A lone phenylalanine, set on a strand among acidic side chains, marks this site on a DUF2283 domain-containing protein from Streptomyces.

The target sequence is: MHIDYDRENDTAYVSLVAHVADGAAVRQIPVDGVGADAEVFLDVDASGRLLGIEVIGAGGALPVEVLEQASTG

The starting design, a helical minibinder of 91 residues, is: SNARYIYEKFGMRPDMSPEEIVELLREVLEKLPMETVEEIKILYYTLYLIKIHRDKMTPEHREELIRLARARAPTDEIVREFLERLEKALQ

Modelled complex:
């Protein structure tokens, strides 16, 4: 499990597995209520299992401690 | 799920002006069939840009954003859901 943070675009990806292969996510489930302006998605595989979480607007949606660890990750 | 690649493809930047965001939404809705996870993420990054810059938008900007989404929403369930979120964000 690791977090990648693109500081320039303010997006973060929480990977629940070591590597999310290209095309492994076949469905995105939008989530309301996280941060003020963020768009959050649950990335799900073909069998319905959660692979990761995409956080658009991560600076307003994730704790600063989490974003700091993502930058070192 | 590579957000950097998605943003480069459309020249998306967090500091875009309201005029640039309106033209971005127009291009996204005209060119993307909304068939892939990546295309849907591009649409929702545009919503994020709208939300963080909405205080800078004129009534004309807001009306044009709504008009663009309404033109496609009747025939595209993904865009119909986007329109609902857009309308809420601009209230």
């Amino acid at each position: 499990m690791h977090i990648d943070y693109d500081r320039e675009n303010d997006t973060a990806y929480v990977s629940l597995v070591a590597h999310v292969a290209d095309g492994a996510a076949v469905r995105q489930i939008p989530v309301d209520g996280v941060g003020a302006d963020a768009e959050v998605f649950l990335d799900v595989d073909a069998s319905g299992r959660l692979l990761g979480i995409e956080v658009i607007g991560a600076g307003g949606a994730l704790p600063v401690e989490v974003l700091e660890q993502a930058s070192t990750g | 799920s590579n957000a950097r690649y998605i943003y480069e493809k459309f020249g998306m930047r967090p500091d875009m002006s309201p005029e640039e965001i309106v033209e971005l939404l127009r291009e996204v809705l005209e060119k993307l069939p909304m068939e892939t996870v990546e295309e849907i993420k591009i649409l929702y990054y545009t919503l994020y840009l709208i939300k963080i810059h909405r205080d800078k938008m004129t009534p004309e900007h807001r009306e044009e954003l709504i008009r663009l989404a309404r033109a496609r929403a009747p025939t595209d369930e993904i865009v119909r859901e986007f329109l609902e979120r857009l309308e809420k964000a601009l209230q």

Every structure here is modelled, and every outcome comes from comparing those models, not from measurement.

At the outset, binder helix 3 lies across the target strands that carry that phenylalanine, F41, along with E39, D43, E54 and I56. Binder helix 1 meets target D6, N9 and T11, while helix 5 reaches target P30 and D32.

## Mutant 1: K51Y

K51Y is predicted to diminish binding. The helix 3 lysine forms a salt bridge with target E39 and lies against target D37, hydrogen bonding to its backbone. The tyrosine mutant cannot be placed reliably, but losing a positive charge between these carboxylates is a likely cost.

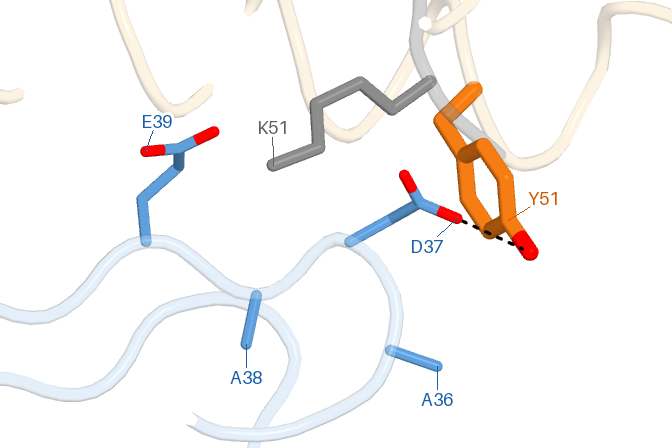
Binder swap K51Y, with the old side chain gray, the new one orange, and target A36, D37, A38 and E39 blue. Throughout, dashed lines are the polar contacts of just the one model drawn; the description keeps to bonds found in a majority of the models.

## Mutant 2: V37F/K41Y/K51V

The calculation strongly disfavors V37F/K41Y/K51V. In helix 3, V37 rests on target V26, R27 and Q28, K41 pairs with target D43 and E54, and K51 pairs with target E39. The mutant has no trustworthy pose, so lost charge and added bulk both remain suspects.

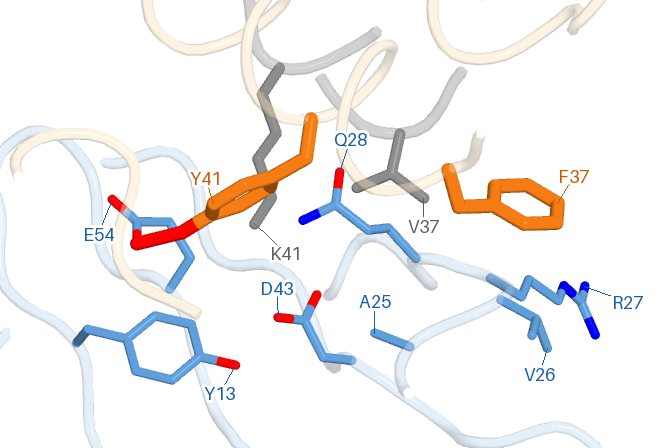
Binder swaps K41Y and V37F beside target Y13, V26, R27, Q28, D43 and E54.

## Mutant 3: H53N

H53N leaves predicted binding about the same. Neither side chain at this helix 3 position engages the target consistently. Neighboring I52 loses its contact with target D37, apparently at little cost.

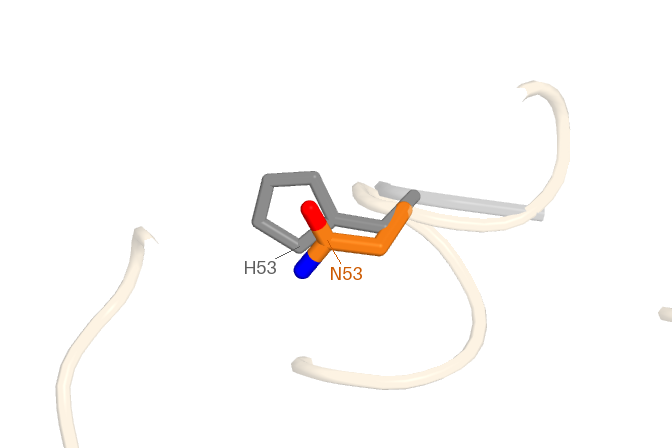
Binder swap H53N, with no target residue near enough to draw.

## Mutant 4: Y45T

Y45T makes little difference to the calculation. The helix 3 tyrosine hydrogen bonds to the backbone of target N9 and covers target T11 and I56, whereas threonine only grazes I56. The contacts do not explain why so much can be given up. The starting design remains the current lead.

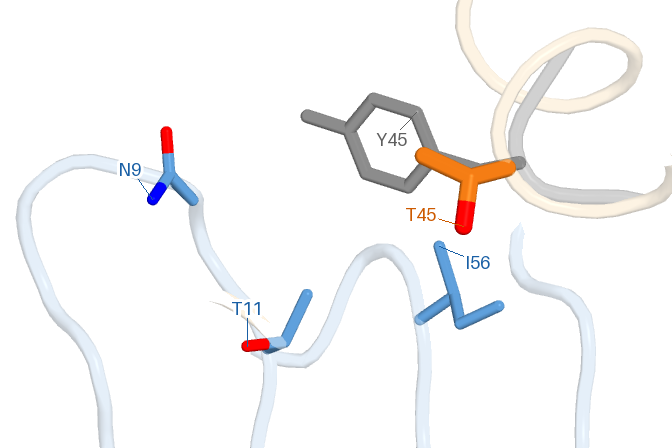
Binder swap Y45T facing target N9, T11 and I56.

## Mutant 5: L83A

L83A is predicted to boost binding and becomes the current lead. Neither residue at this helix 5 position holds a target contact, although binder P14 now meets target E8. A smaller side chain may let the helices settle differently, which would make the benefit indirect.

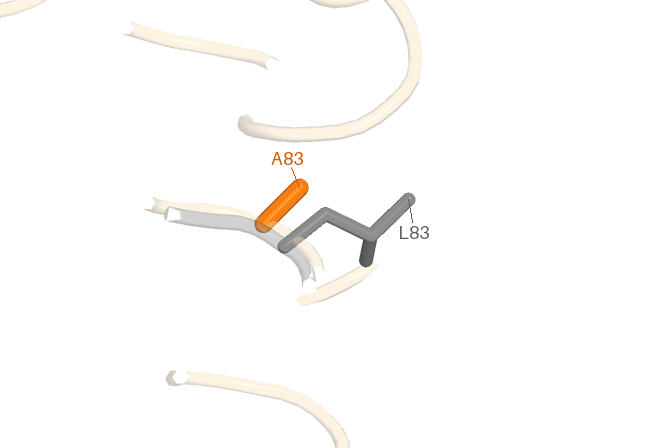
Binder swap L83A, with no target residue in range.

## Mutant 6: T46V

The calculation favors T46V, and it joins L83A in the current lead. The swap replaces a hydroxyl with a methyl in helix 3, with no lasting target contact before or after. Binder Y7 gains contact with target I56, perhaps through a change in the binder's internal packing.

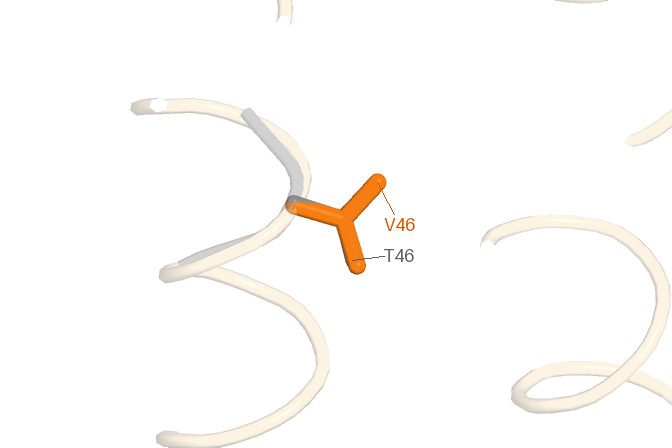
Binder swap T46V, too far from the target for any of its residues to appear.

## Mutant 7: N2S/E38N/L47S

N2S/E38N/L47S is predicted to diminish binding sharply. In helix 1, position 2 loses its hydrogen bond to target D22. In helix 3, position 38 gives up a glancing contact with target G23, while S47 stays against target E39 and adds a hydrogen bond to it. Binder Y7 also leaves target I56. The new bond evidently does not compensate, but no single swap can be blamed.

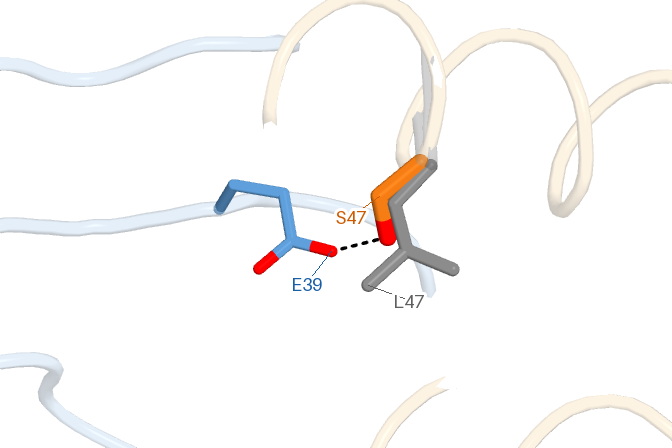
Binder swap L47S next to target E39.

## Mutant 8: E8K/P14L/P33G

E8K/P14L/P33G is favored by the calculation, and all three swaps enter the current lead. Binder E8, in helix 1, sits close to the like charges of target D6 and E8. Lysine turns these into salt bridges and hydrogen bonds to target N9. In the binder's loops, L14 reaches target D10 as well as the N9 that proline touches, and position 33 stays clear of the interface.

Elsewhere, binder Y7 gains a backbone hydrogen bond with target N9, and binder Y48 settles against target D37. The charge reversal is the most appealing explanation, though it is not isolated here.

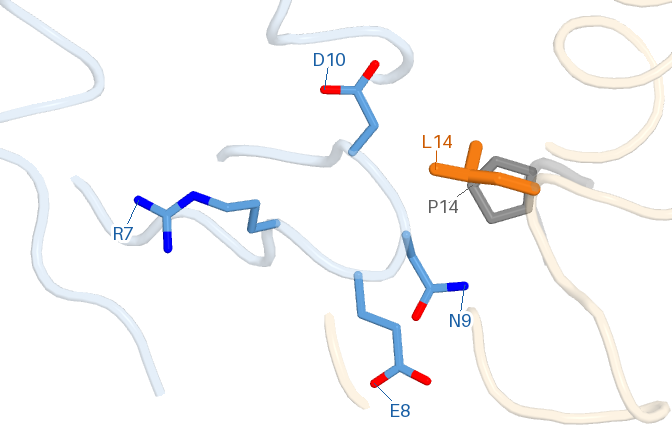
Binder swap P14L beside target R7, E8, N9 and D10.

## Mutant 9: Y48H

With Y48H, binding is expected to diminish. Histidine keeps this helix 3 position on target I56 and G57, but trades the hydrogen bond to target D10 for one to the backbone of target D37. Binder Y7 and K8 lose their hydrogen bonds with target N9, and K8 its bridge to target D6. The smaller, more polar ring may therefore shift how helix 1 is seated.

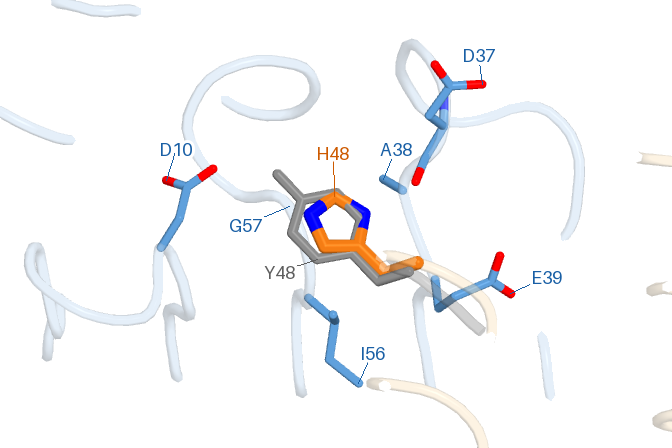
Binder swap Y48H among target D10, D37, I56 and G57.

## Mutant 10: K8F/I40E/Y45F

K8F/I40E/Y45F is heavily disfavored by the calculation. F8 keeps none of lysine's links to target D6, E8 and N9. In helix 3, E40 exchanges packing against target Q28 for a hydrogen bond, and F45 keeps the ring contacts but loses the hydrogen bonds to target N9. Binder Y7 also loses bonds to target N9 and E54. Making the binder more negative opposite an acidic surface plausibly contributes.

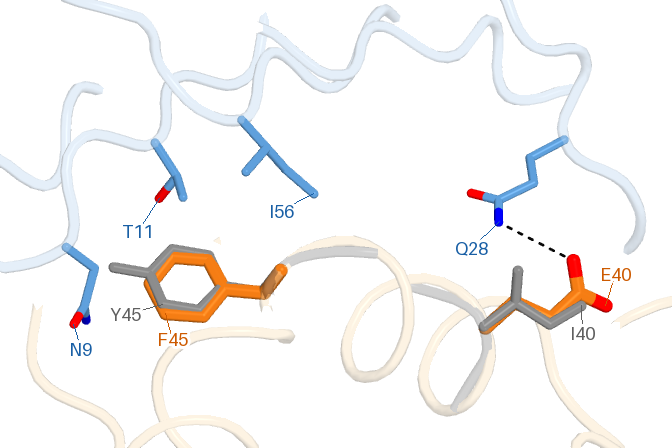
Binder swaps Y45F and I40E with target N9, T11, Q28 and I56.

## Mutant 11: A3S/K8E/K41R

The calculation disfavors A3S/K8E/K41R. S3, in helix 1, merely brushes target D6 and T11, and R41 preserves the bridges to target D43 and E54. Position 8 changes most, giving up its salt bridges and putting a negative charge back beside target E8, which makes it the likeliest cause. Binder R4 picks up target D6, but binder Y7 loses contacts with target N9, E54 and I56.

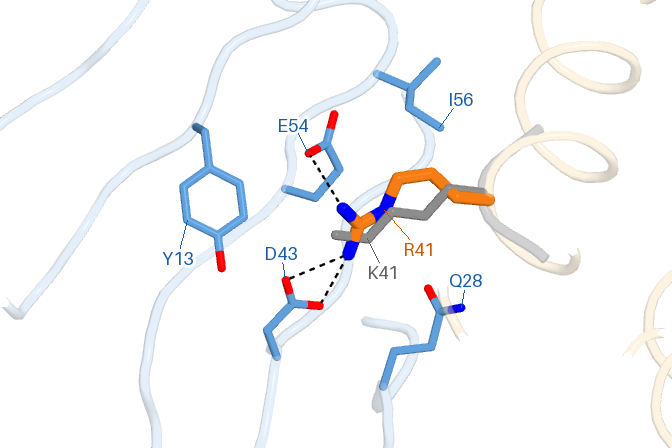
Binder swap K41R near target Y13, Q28, D43, E54 and I56.

## Mutant 12: N2S/A3V/K8E

N2S/A3V/K8E is predicted to diminish binding greatly. None of the new helix 1 residues holds the target, so the links from position 2 to target D22 and from position 8 to target D6, E8 and N9 disappear. Position 3 has none to lose. Binder Y7 also comes off target N9 and T11, suggesting that the swaps together displace the helix.

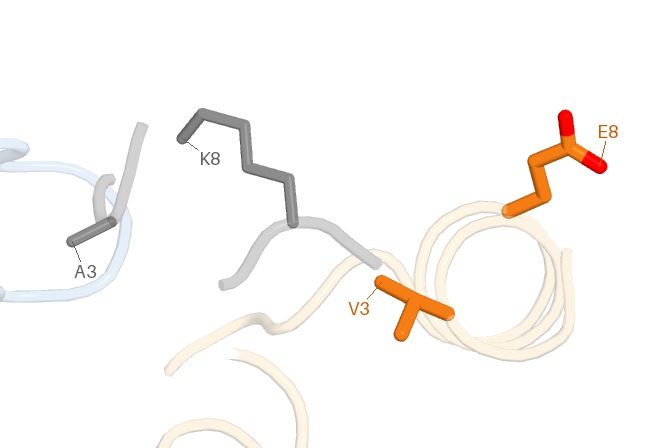
Binder swaps K8E and A3V, with the old binder overlaid on the new pose and no target residue close enough to draw.

## Mutant 13: Y7F/I52V/E81M

Y7F/I52V/E81M is strongly disfavored in the calculation. F7 stays on target N9 and T11, but loses the hydrogen bonds to target N9 and E54 and the packing against E54 and I56. V52, in helix 3, hardly reaches target D37. In helix 5, M81 sits more fully on target P30, and I78 meets target Q28 and F41.

Binder R4 gains a bridge to target D6, but binder K8 loses its bridges and N2 its bond to target D22. The losses along helix 1 seem to outweigh the new packing.

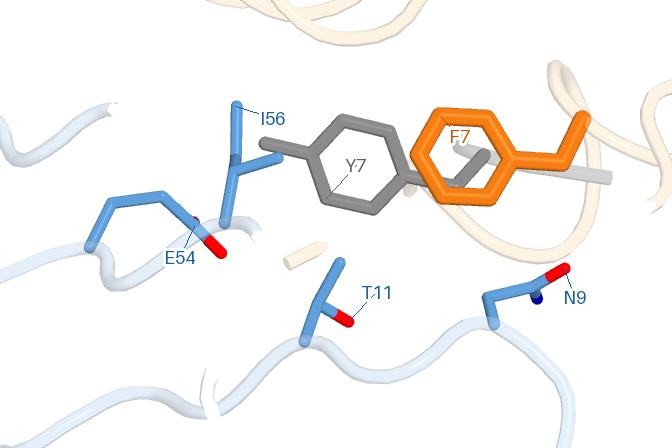
Binder swap Y7F against target N9, T11, E54 and I56.

## Mutant 14: Y7E

On its own, Y7E is predicted to diminish binding. Tyrosine spans target N9, T11, E54 and I56, whereas glutamate gives up those contacts and lies near the acidic target D6 and E8. Binder K8 loses its bridges, and binder N2 exchanges its bond to target D22 for contact with target Y13. Both the missing ring and charge repulsion probably matter.

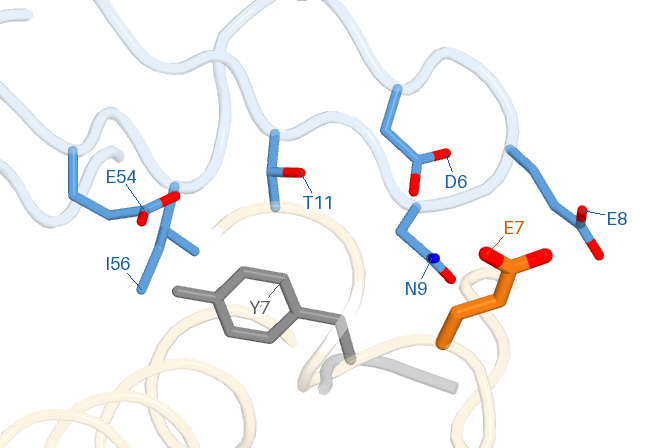
Binder swap Y7E with target D6, E8, N9, T11, E54 and I56.

## Mutant 15: Y44F

Y44F is disfavored by the calculation. Either ring at this helix 3 position lies on target E39 and F41, so local contacts do not explain the result. Farther away, binder R85 gains a bridge to target E39, while binder Y7 and K8 lose hydrogen bonds with target N9 and K8 releases target D6. The hydroxyl may help set the overall pose.

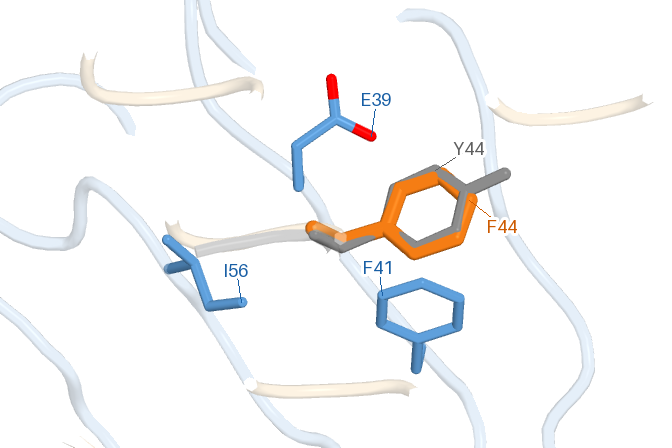
Binder swap Y44F beside target E39, F41 and I56.

## Mutant 16: Y48F

Predicted binding is essentially unchanged by Y48F, and the current lead keeps its tyrosine. Phenylalanine still covers target D37, I56 and G57, though the hydrogen bond to target D10 goes, as does that between binder N2 and target D22. Taken with Y48H, this suggests that the larger, less polar ring matters more than hydrogen bonding.

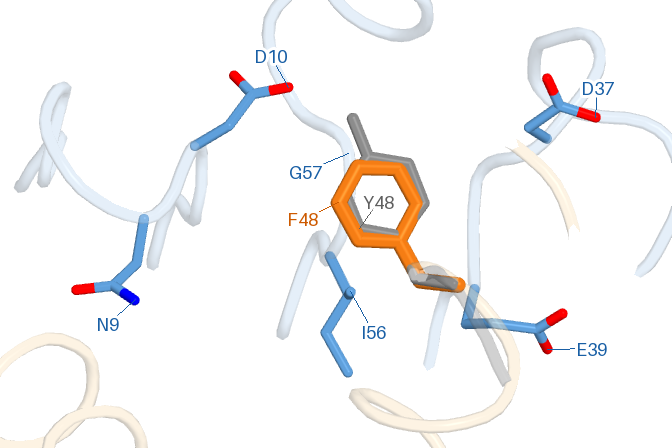
Binder swap Y48F among target D10, D37, I56 and G57.

## Mutant 17: A3S/L24V/K41H

A3S/L24V/K41H is computed to diminish binding. S3 skims target E54, and position 24, in helix 2, remains outside the interface. H41 touches target F41 and E54 and hydrogen bonds to target D43, but lacks lysine's salt bridges. Binder E38 now approaches the like charge of target D22, and helix 1 again loses links to target D6 and N9. A mostly neutral histidine probably suits this acidic spot less well, though the other swaps cloud that reading.

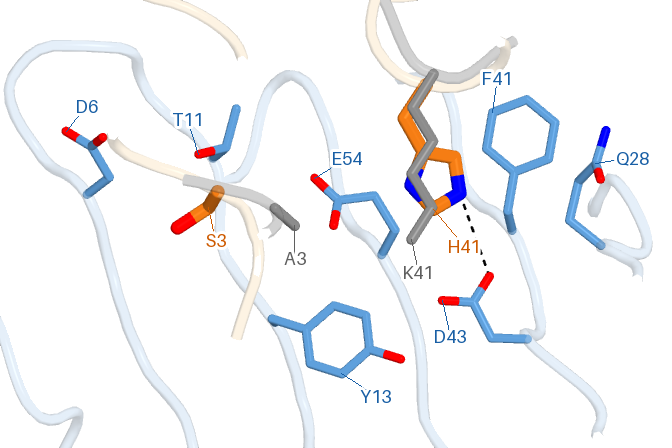
Binder swaps K41H and A3S with target D6, T11, F41, D43 and E54.

## Mutant 18: N2S

The calculation is indifferent to N2S, which is not carried forward. Serine drops the hydrogen bond to target D22, so that bond appears dispensable. This swap alone is unlikely to explain the large declines in mutants 7 and 12.

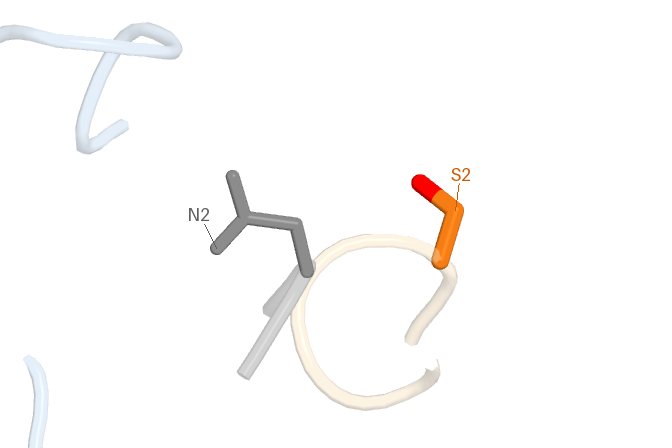
Binder swap N2S, with the old binder superposed on the new pose and no target residue in range.

## Mutant 19: R54K

R54K is predicted neither to boost nor to diminish binding appreciably, and the current lead stands. The helix 3 arginine forms a salt bridge with target D37 that lysine does not maintain. Such a pair may be worth little where water competes for it.

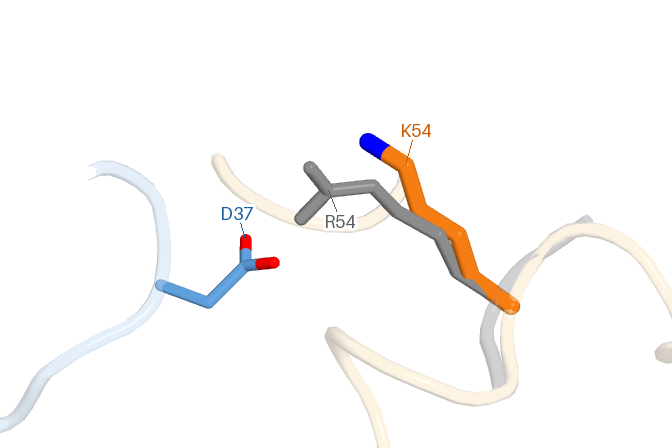
Binder swap R54K near target D37.

## What the target wants

The best design is mutant 8, which carries E8K/P14L/P33G/T46V/L83A and is predicted to bind far better than the start, with a confidently modelled interface.

Its sequence is: SNARYIYKKFGMRLDMSPEEIVELLREVLEKLGMETVEEIKILYYVLYLIKIHRDKMTPEHREELIRLARARAPTDEIVREFAERLEKALQ

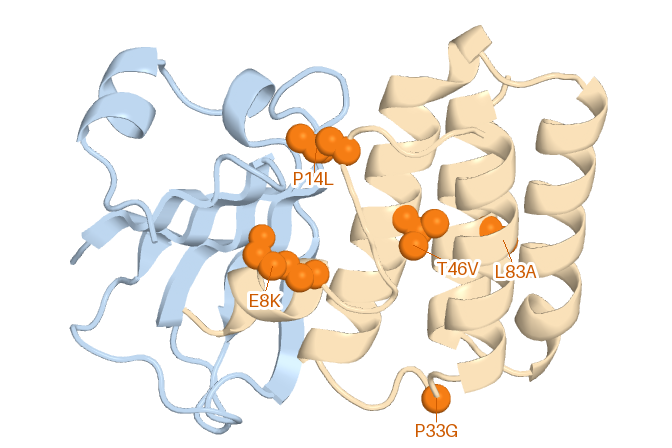
The final complex, with the target pale blue, the binder pale orange, and the side chains that differ from the start as orange spheres.

The predictions favor aromatic rings laid across the target's strands, with positive charges meeting the surrounding carboxylates. That means lysine at binder position 8 for target D6 and E8, at 41 for target D43 and E54, and at 51 for target E39. Only K51 is tested alone, and arginine at 41 preserves the bridges.

Among the binder's rings, the models prefer tyrosine at 7, spanning target N9, T11, E54 and I56, and at 44, over target E39 and F41. Position 48 accepts tyrosine or phenylalanine against target I56 and G57. Binder V46 and A83 help without steady target contact, and L14 and G33 belong to a favored combination. Binder positions 2, 45, 53 and 54 each tolerate the single swap tried.

The predictions argue against acidic residues at binder positions 7 and 8, neutral replacements for the interface lysines, histidine at 48 and phenylalanine at 44. Many disfavored mutants also loosen helix 1 from the target's D6 to N9 segment, even when the swap lies elsewhere, so that contact is worth checking after any change.